# Fitting a minibinder to the shell protein PduJ

The surface of PduJ, a bacterial microcompartment shell protein, mixes hydrophobic side chains with charged ones. That poses a chemical problem: covering nonpolar groups is favorable, but stripping water from a nearby charge is costly unless something replaces it. Here a 93-residue minibinder is set against that surface. Every structure and binding effect described is a computational prediction, not a measurement.

Target sequence: MNNALGLVETKGLVGAIEAADAMVKSANVQLVGYEKIGSGLITVMVRGDVGAVKAAVDAGSAAASAVGEVKSCHVIPRPHSDVEAILPKSA

Starting binder: SNEGLFKGLPISELKELLSHIDQDDLAFGVLRLIMAPLIREVIKKDDESLLRQGARVFVKVARKDSILADILGRVVKESGSKSMLKQVIEAAQ

Predicted complex (target, then binder):
């Protein structure tokens, strides 16, 4: 089941890109995309099985922290359908 | 969408990002999502040094992945940027 949603929010694009790279290399997750929130904050989003998403968020936040500031990270095991509607589409 | 992801970044930050992409072996999935908006912002700046660095990095990653190659070709063609086209041709030699 690939219902879980993982989020790593960084200050700056370099951190976001490092987080995304580490997430997809460390676990069976699919990169959903990036969202620029404002004030230099970028959120990286991944999907997958909840265990994989937890592992990805851990690895992603660690990688991003090495090159910049991580503002937050979250795992949403079963996002509501309204949450699904606002997510960027996977490429 | 990722269309505005790099909008408003100064040349110095774009150069830093390009250097990071050049140094690291980033997953193609990551590069495929950011490539088009990054190329467009580099073209928009129209700075000779940034265009040269960008073209070098874009050609380098495009050689590794056919989807990235397609993205590079399409975005440069759509932009009509003669400056970027020149730099891409030189980088591809």
């Amino acid at each position: 089941m690939n219902n879980a949603l993982g989020l790593v929010e960084t200050k700056g694009l370099v951190g976001a890109i490092e987080a995304a790279d580490a997430m997809v290399k460390s676990a069976n997750v699919q990169l959903v995309g990036y969202e620029k929130i404002g004030s230099g904050l970028i959120t990286v989003m991944v999907r997958g099985d909840v265990g994989a998403v937890k592992a990805a968020v851990d690895a992603g936040s660690a990688a991003a922290s090495a090159v910049g500031e991580v503002k937050s990270c979250h795992v949403i095991p079963r996002p509501h359908s309204d949450v699904e509607a606002i997510l960027p589409k996977s490429a | 969408s990722n269309e505005g992801l790099f909008k408003g970044l100064p040349i110095s930050e774009l150069k830093e990002l390009l250097s990071h992409i050049d140094q690291d072996d980033l997953a193609f999935g990551v590069l495929r999502l950011i490539m088009a908006p990054l190329i467009r912002e580099v073209i928009k700046k129209d700075d000779e040094s940034l265009l040269r660095q960008g073209a070098r990095v874009f050609v380098k990653v495009a050689r590794k992945d056919s989807i990235l190659a397609d993205i590079l070709g399409r975005v440069v063609k759509e932009s009509g940027s003669k400056s970027m086209l020149k730099q891409v041709i030189e980088a591809a030699q």

Each design is compared with the parent sequence, meaning the best one so far. Residues belong to the binder unless marked as the target's.

## Design 1

Here's what L to V at position 17 and G to E at position 29 do to this binder: they raise predicted affinity. The starting sequence has no reliable docking geometry, while this variant does. V17 lightly touches target L13, V14 and I17, and E29 rests against target L31 and hydrogen-bonds to its backbone. Either replacement could be responsible, and both carry forward.

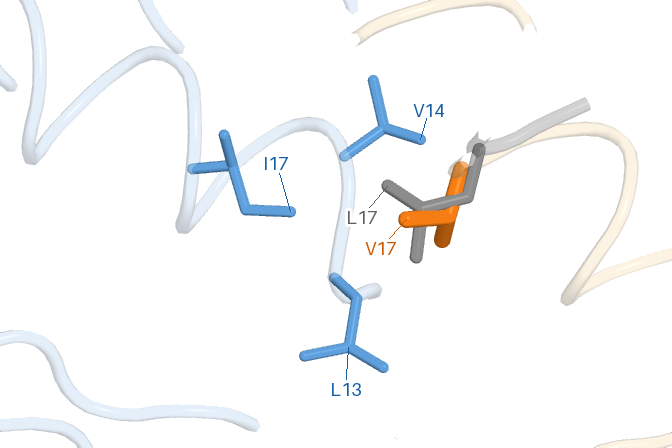
L to V at position 17 beside target L13, V14 and I17, with the old side chain gray, the new one orange and target residues blue. The close-ups each come from a single predicted structure, whose polar contacts are dashed; a bond that most other predictions lack is treated as absent in the text.

## Design 2

Against the target, L to F at position 5 with V to E at position 17 makes for a worse predicted binder. F5 keeps leucine's contacts with target L13, Y34 and I42. E17 grazes the same nonpolar residues as valine, probably a poor setting for a charge, and E16 loses its packing against target V14.

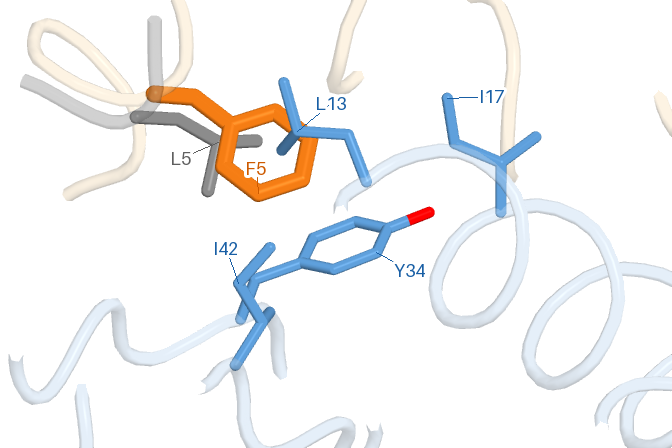
L to F at position 5, with target L13, I17, Y34 and I42.

## Design 3

With S to M at position 1 and A to R at position 27, predicted binding trails far behind the parent sequence. Previously, S1 brushes target A91 and A27 makes a backbone hydrogen bond to target D21. Now the binder cannot be placed reliably. Arginine may be too bulky for this loop, although its effect is not isolated.

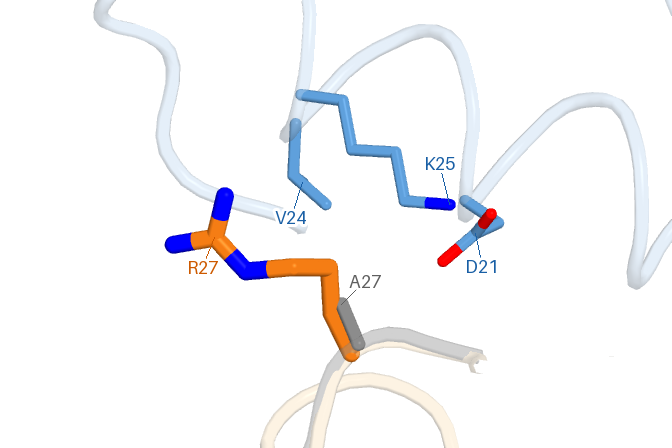
A to R at position 27, with target D21, V24 and K25.

## Design 4

Replacing L with V at position 9 greatly raises predicted affinity. Both side chains lie against target L13, so the differences appear elsewhere. E13 and V17 now also pack against that leucine, and L5 gains a backbone hydrogen bond to target K36, while H20 loses packing with target I17. The shorter side chain plausibly lets its neighbors settle closer. V9 is kept.

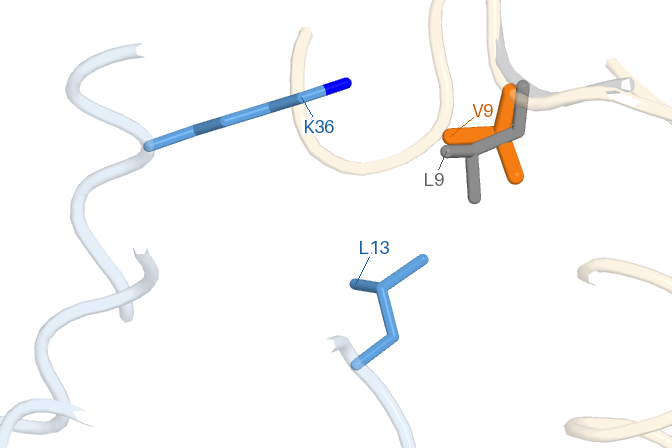
L to V at position 9, with target L13 and K36.

## Design 5

H to R at position 20 with D to E at position 25 makes for a weaker binder in the model. H20 packs against target V14 and E18 and hydrogen-bonds to the latter. R20 offers a salt bridge to target E18 instead, which may not repay the lost packing. Position 25 keeps its backbone hydrogen bond to target K25.

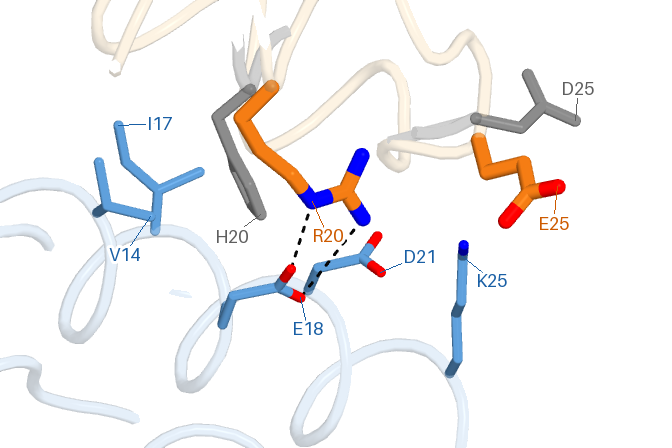
H to R at position 20 and D to E at position 25, with target V14, E18 and K25.

## Design 6

Computed binding with E to R at position 29 and D to K at position 70 falls far short of the parent sequence. R29 gives up glutamate's packing against target V24 and L31 and its hydrogen bond to the latter's backbone. The binder shifts, and L5 loses its bond to target K36. Position 70 has no stable target contact either way, making position 29 the likelier cause.

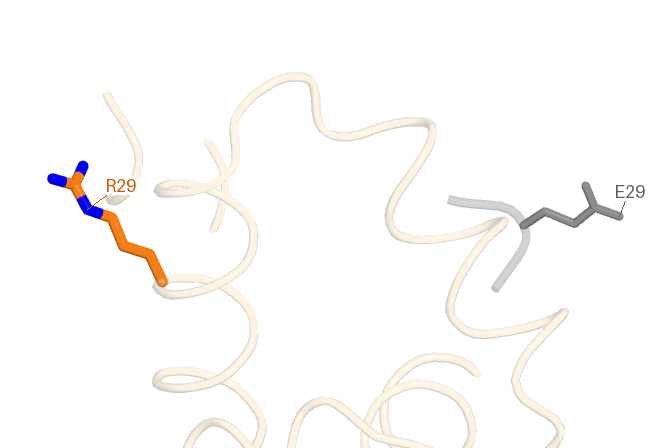
E to R at position 29, with the old binder laid onto the new pose.

## Design 7

Together, V to S at position 9 and H to W at position 20 lower predicted affinity. W20 preserves histidine's contacts and also reaches target V67. S9, however, only skims target L13 and K36, so losing valine's hydrophobic cover of that leucine is a reasonable explanation.

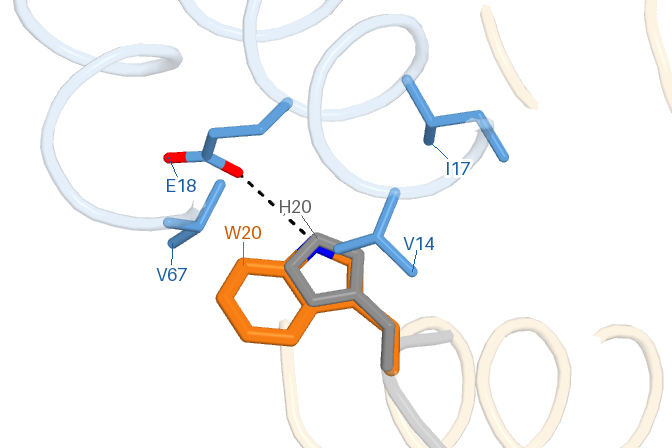
H to W at position 20, with target V14, I17, E18 and V67.

## Design 8

H to V at position 20 with L to N at position 26 gives a much worse predicted binder. V20 still meets target V14 and E18, but its side chain cannot hydrogen-bond. N26 trades packing against target I17 and D21 for a hydrogen bond to target K25, apparently too little to offset the losses.

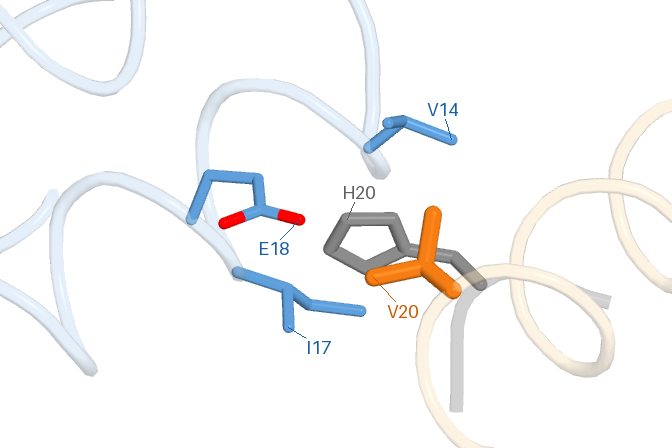
H to V at position 20, with target V14, I17 and E18.

## Design 9

With K to E at position 7 and D to S at position 24, modelled binding surpasses that of the parent sequence. D24 sits near the negative charge of target E18, so neutral serine probably relieves repulsion without making a lasting contact. E7 retains the backbone hydrogen bond to target K36 and may suit that lysine's charge better. E29 loses its hydrogen bond to target L31. Both replacements carry forward.

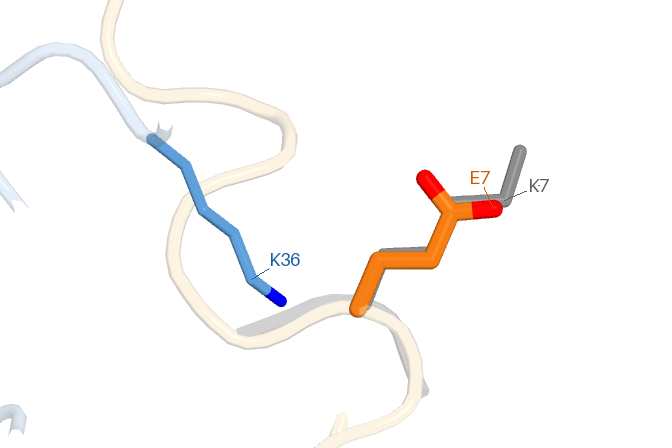
K to E at position 7, with target K36.

## Design 10

Here's what L to K at position 26 and A to Y at position 27 do: they sharply lower predicted affinity. K26 forms a salt bridge with target E18, and Y27 hydrogen-bonds to it while packing nearby. Yet leucine's packing and alanine's backbone bond to target D21 disappear, and E13, V17 and H20 each lose a contact. The altered loop seems to disturb the first helix.

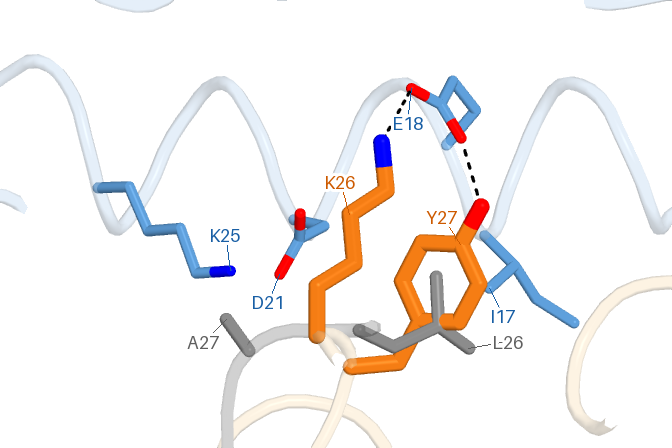
L to K at position 26 and A to Y at position 27 near target I17, E18, D21 and K25, with the old binder laid onto the new pose.

## Design 11

D to K at position 25 with A to Y at position 27 makes for a poorer binder in the model. Both backbone hydrogen bonds survive, Y27 adds packing against target V24 and K25, and L33 reaches target Y34. These contacts do not explain the decline, though the new lysine might repel target K25.

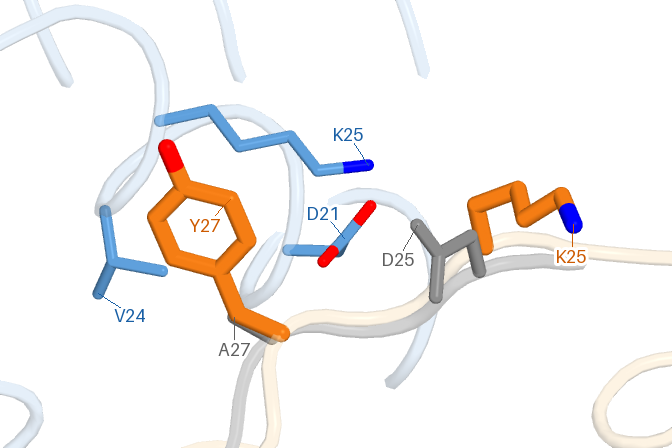
D to K at position 25 and A to Y at position 27, with target D21, V24 and K25.

## Design 12

Predicted binding with V to D at position 17 and L to M at position 33 lags far behind the parent sequence. Beforehand, V17 contacts target L13 and I17, and L33 contacts target L31. Afterward, no dependable complex emerges. Methionine remains hydrophobic, so suspicion falls mainly on placing aspartate against a nonpolar patch.

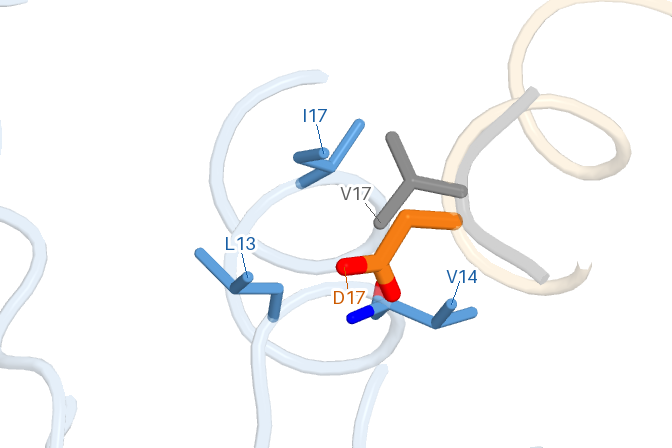
V to D at position 17 near target L13, V14 and I17, with the variant laid onto the earlier design's pose.

## Design 13

Replacing L with P at position 26 lowers computed affinity. Proline keeps contact with target D21 but does not reach target I17, and E13 loses packing against target L13. New contacts from E29 and V30 do not compensate. This single replacement suggests that leucine's reach matters, though proline also constrains the backbone.

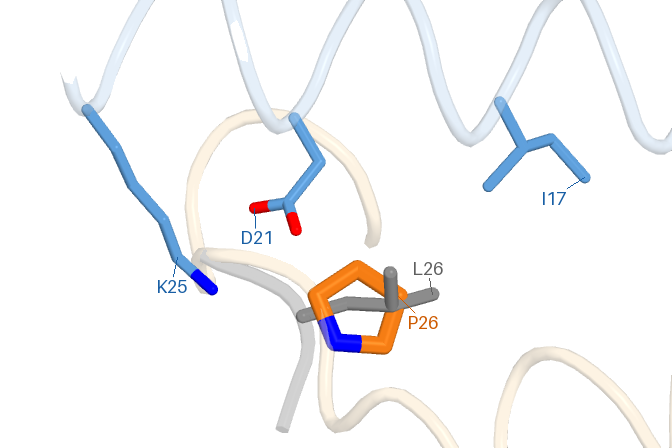
L to P at position 26, with target I17, D21 and K25.

## Design 14

S to Y at position 1 with A to L at position 27 yields a far weaker predicted binder. Position 1 leaves target A91 for backbone hydrogen bonds with target Y34 and E35. L27 keeps the bond to target D21 and adds packing against target V24 and K25. The contacts alone do not account for so large a drop.

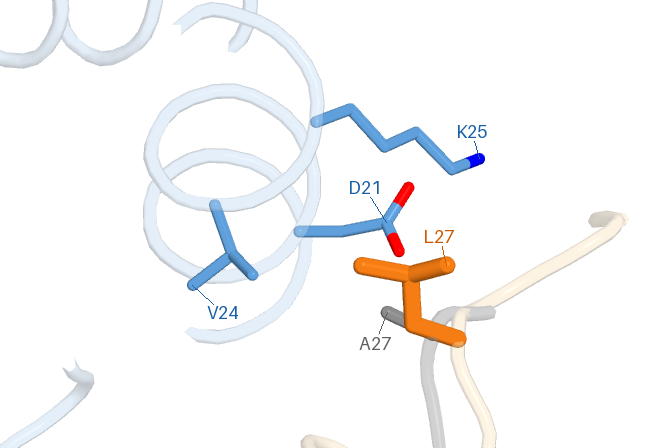
A to L at position 27, with target D21, V24 and K25.

## Design 15

With V to Y at position 17 and V to F at position 30, expected binding falls far below that of the parent sequence. There, V17 fits against target L13 and I17, and V30 against target A20 and D21. The variant has no trustworthy placement, suggesting that one or both sites lack room for an aromatic ring.

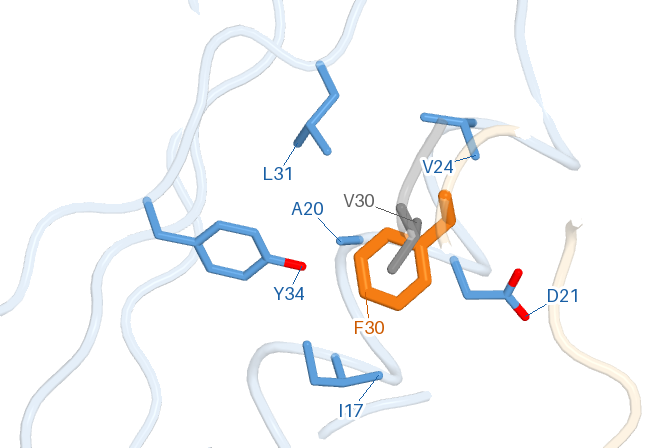
V to F at position 30, with target I17, A20, D21, V24, L31 and Y34.

## Design 16

E to D at position 16 and V to S at position 30 together reduce predicted affinity. Position 16 just brushes target V14 in both cases. S30 exchanges valine's packing against target A20 and D21 for glancing contacts, probably because serine is too small and polar for this site.

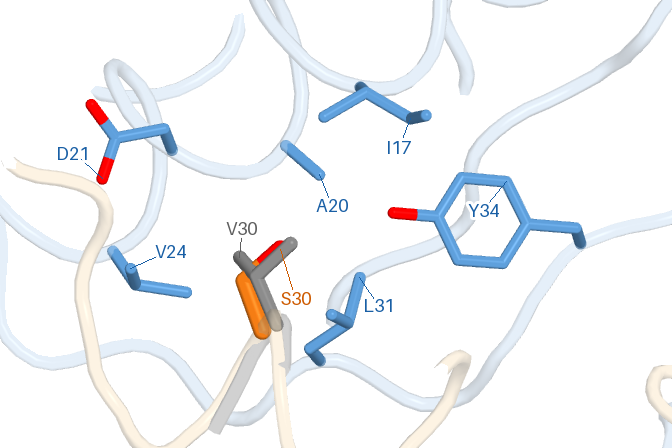
V to S at position 30, with target I17, A20, D21, V24, L31 and Y34.

## Design 17

E to Q at position 13 with V to T at position 17 makes for a worse binder in the model. Q13 loses both the packing against target L13 and the hydrogen bond to its backbone. T17, shaped like valine but polar, only grazes the hydrophobic patch. These losses seemingly outweigh new packing by E29 and L33.

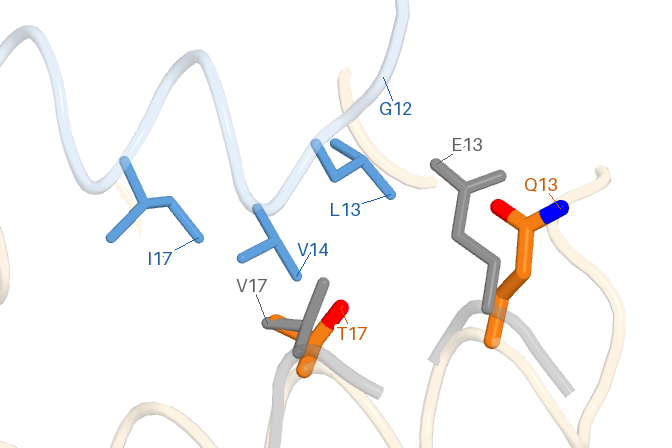
E to Q at position 13 and V to T at position 17, with target G12, L13, V14 and I17.

## Design 18

Computed binding with E to D at position 13 and V to G at position 17 trails the parent sequence by a wide margin. The shorter D13 makes no lasting contact, and G17 has no side chain to bury. L5 and V9 also lose their packing against target L13. Although I21 reaches target I17, uncovering that leucine probably costs more.

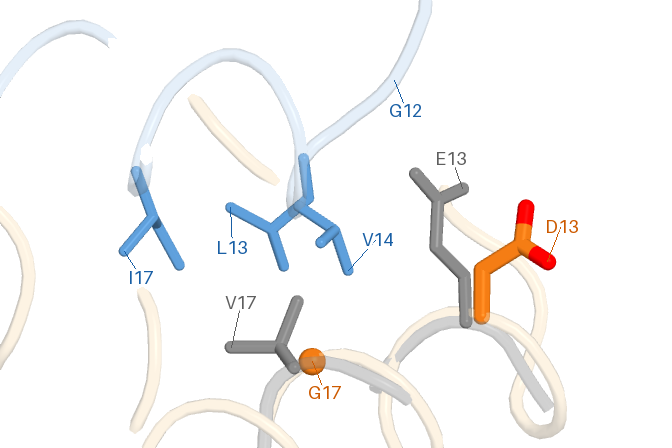
E to D at position 13 and V to G at position 17, with target G12, L13, V14 and I17.

## Design 19

Replacing L with M at position 5 leaves predicted affinity about unchanged. Methionine, similarly sized and nonpolar, covers target L13 and Y34 as leucine does. Added contacts from E29 to target L31 and from L33 to target G33 bring no clear benefit, so L5 stays.

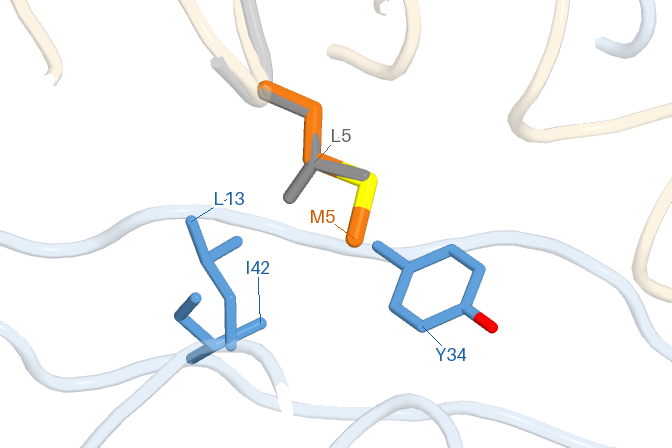
L to M at position 5, with target L13, Y34 and I42.

## What PduJ wants from a binder

Design 9 is the best overall, with a confidently modelled interface and far better predicted binding than the start. It carries E7, V9, V17, S24 and E29.

Final sequence: SNEGLFEGVPISELKEVLSHIDQSDLAFEVLRLIMAPLIREVIKKDDESLLRQGARVFVKVARKDSILADILGRVVKESGSKSMLKQVIEAAQ

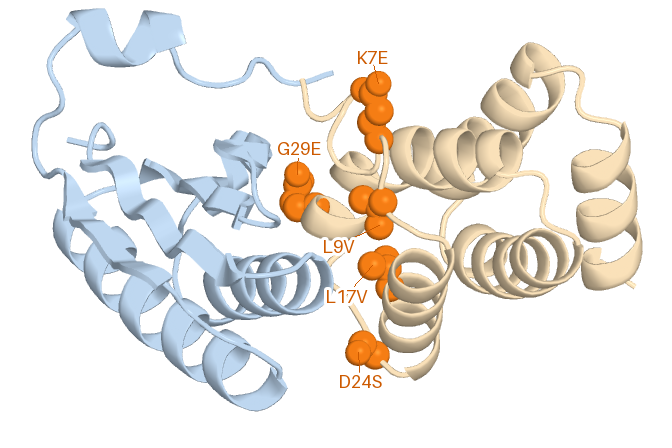
The final complex, with the target pale blue, the binder pale orange and side chains that differ from the start as orange spheres.

The predictions favor closely fitted hydrophobic cover. L5, F6, V9 and V17 surround target L13, while V17, L26 and I34 cover target I17. V30 meets target A20 and D21, and L33 meets target L31. Valine is the preferred residue among those tried at positions 9, 17 and 30, leucine suits position 26, and position 5 accepts leucine or methionine.

Around this core, the predictions favor E13 and H20, which combine packing with hydrogen bonds, and a small alanine at position 27. Positions 7, 25 and 27 make backbone hydrogen bonds to target K36, K25 and D21, respectively. An acidic position 7 paired with a neutral position 24 is also favored.

They argue against polar or charged groups on the hydrophobic patch, aromatic rings at positions 17 and 30 together, bulk at position 27 and arginine at position 29. Most of these lessons are inferred from paired replacements. Across the series, extra contacts alone are a poor guide to predicted affinity, so each should be weighed against the packing it displaces.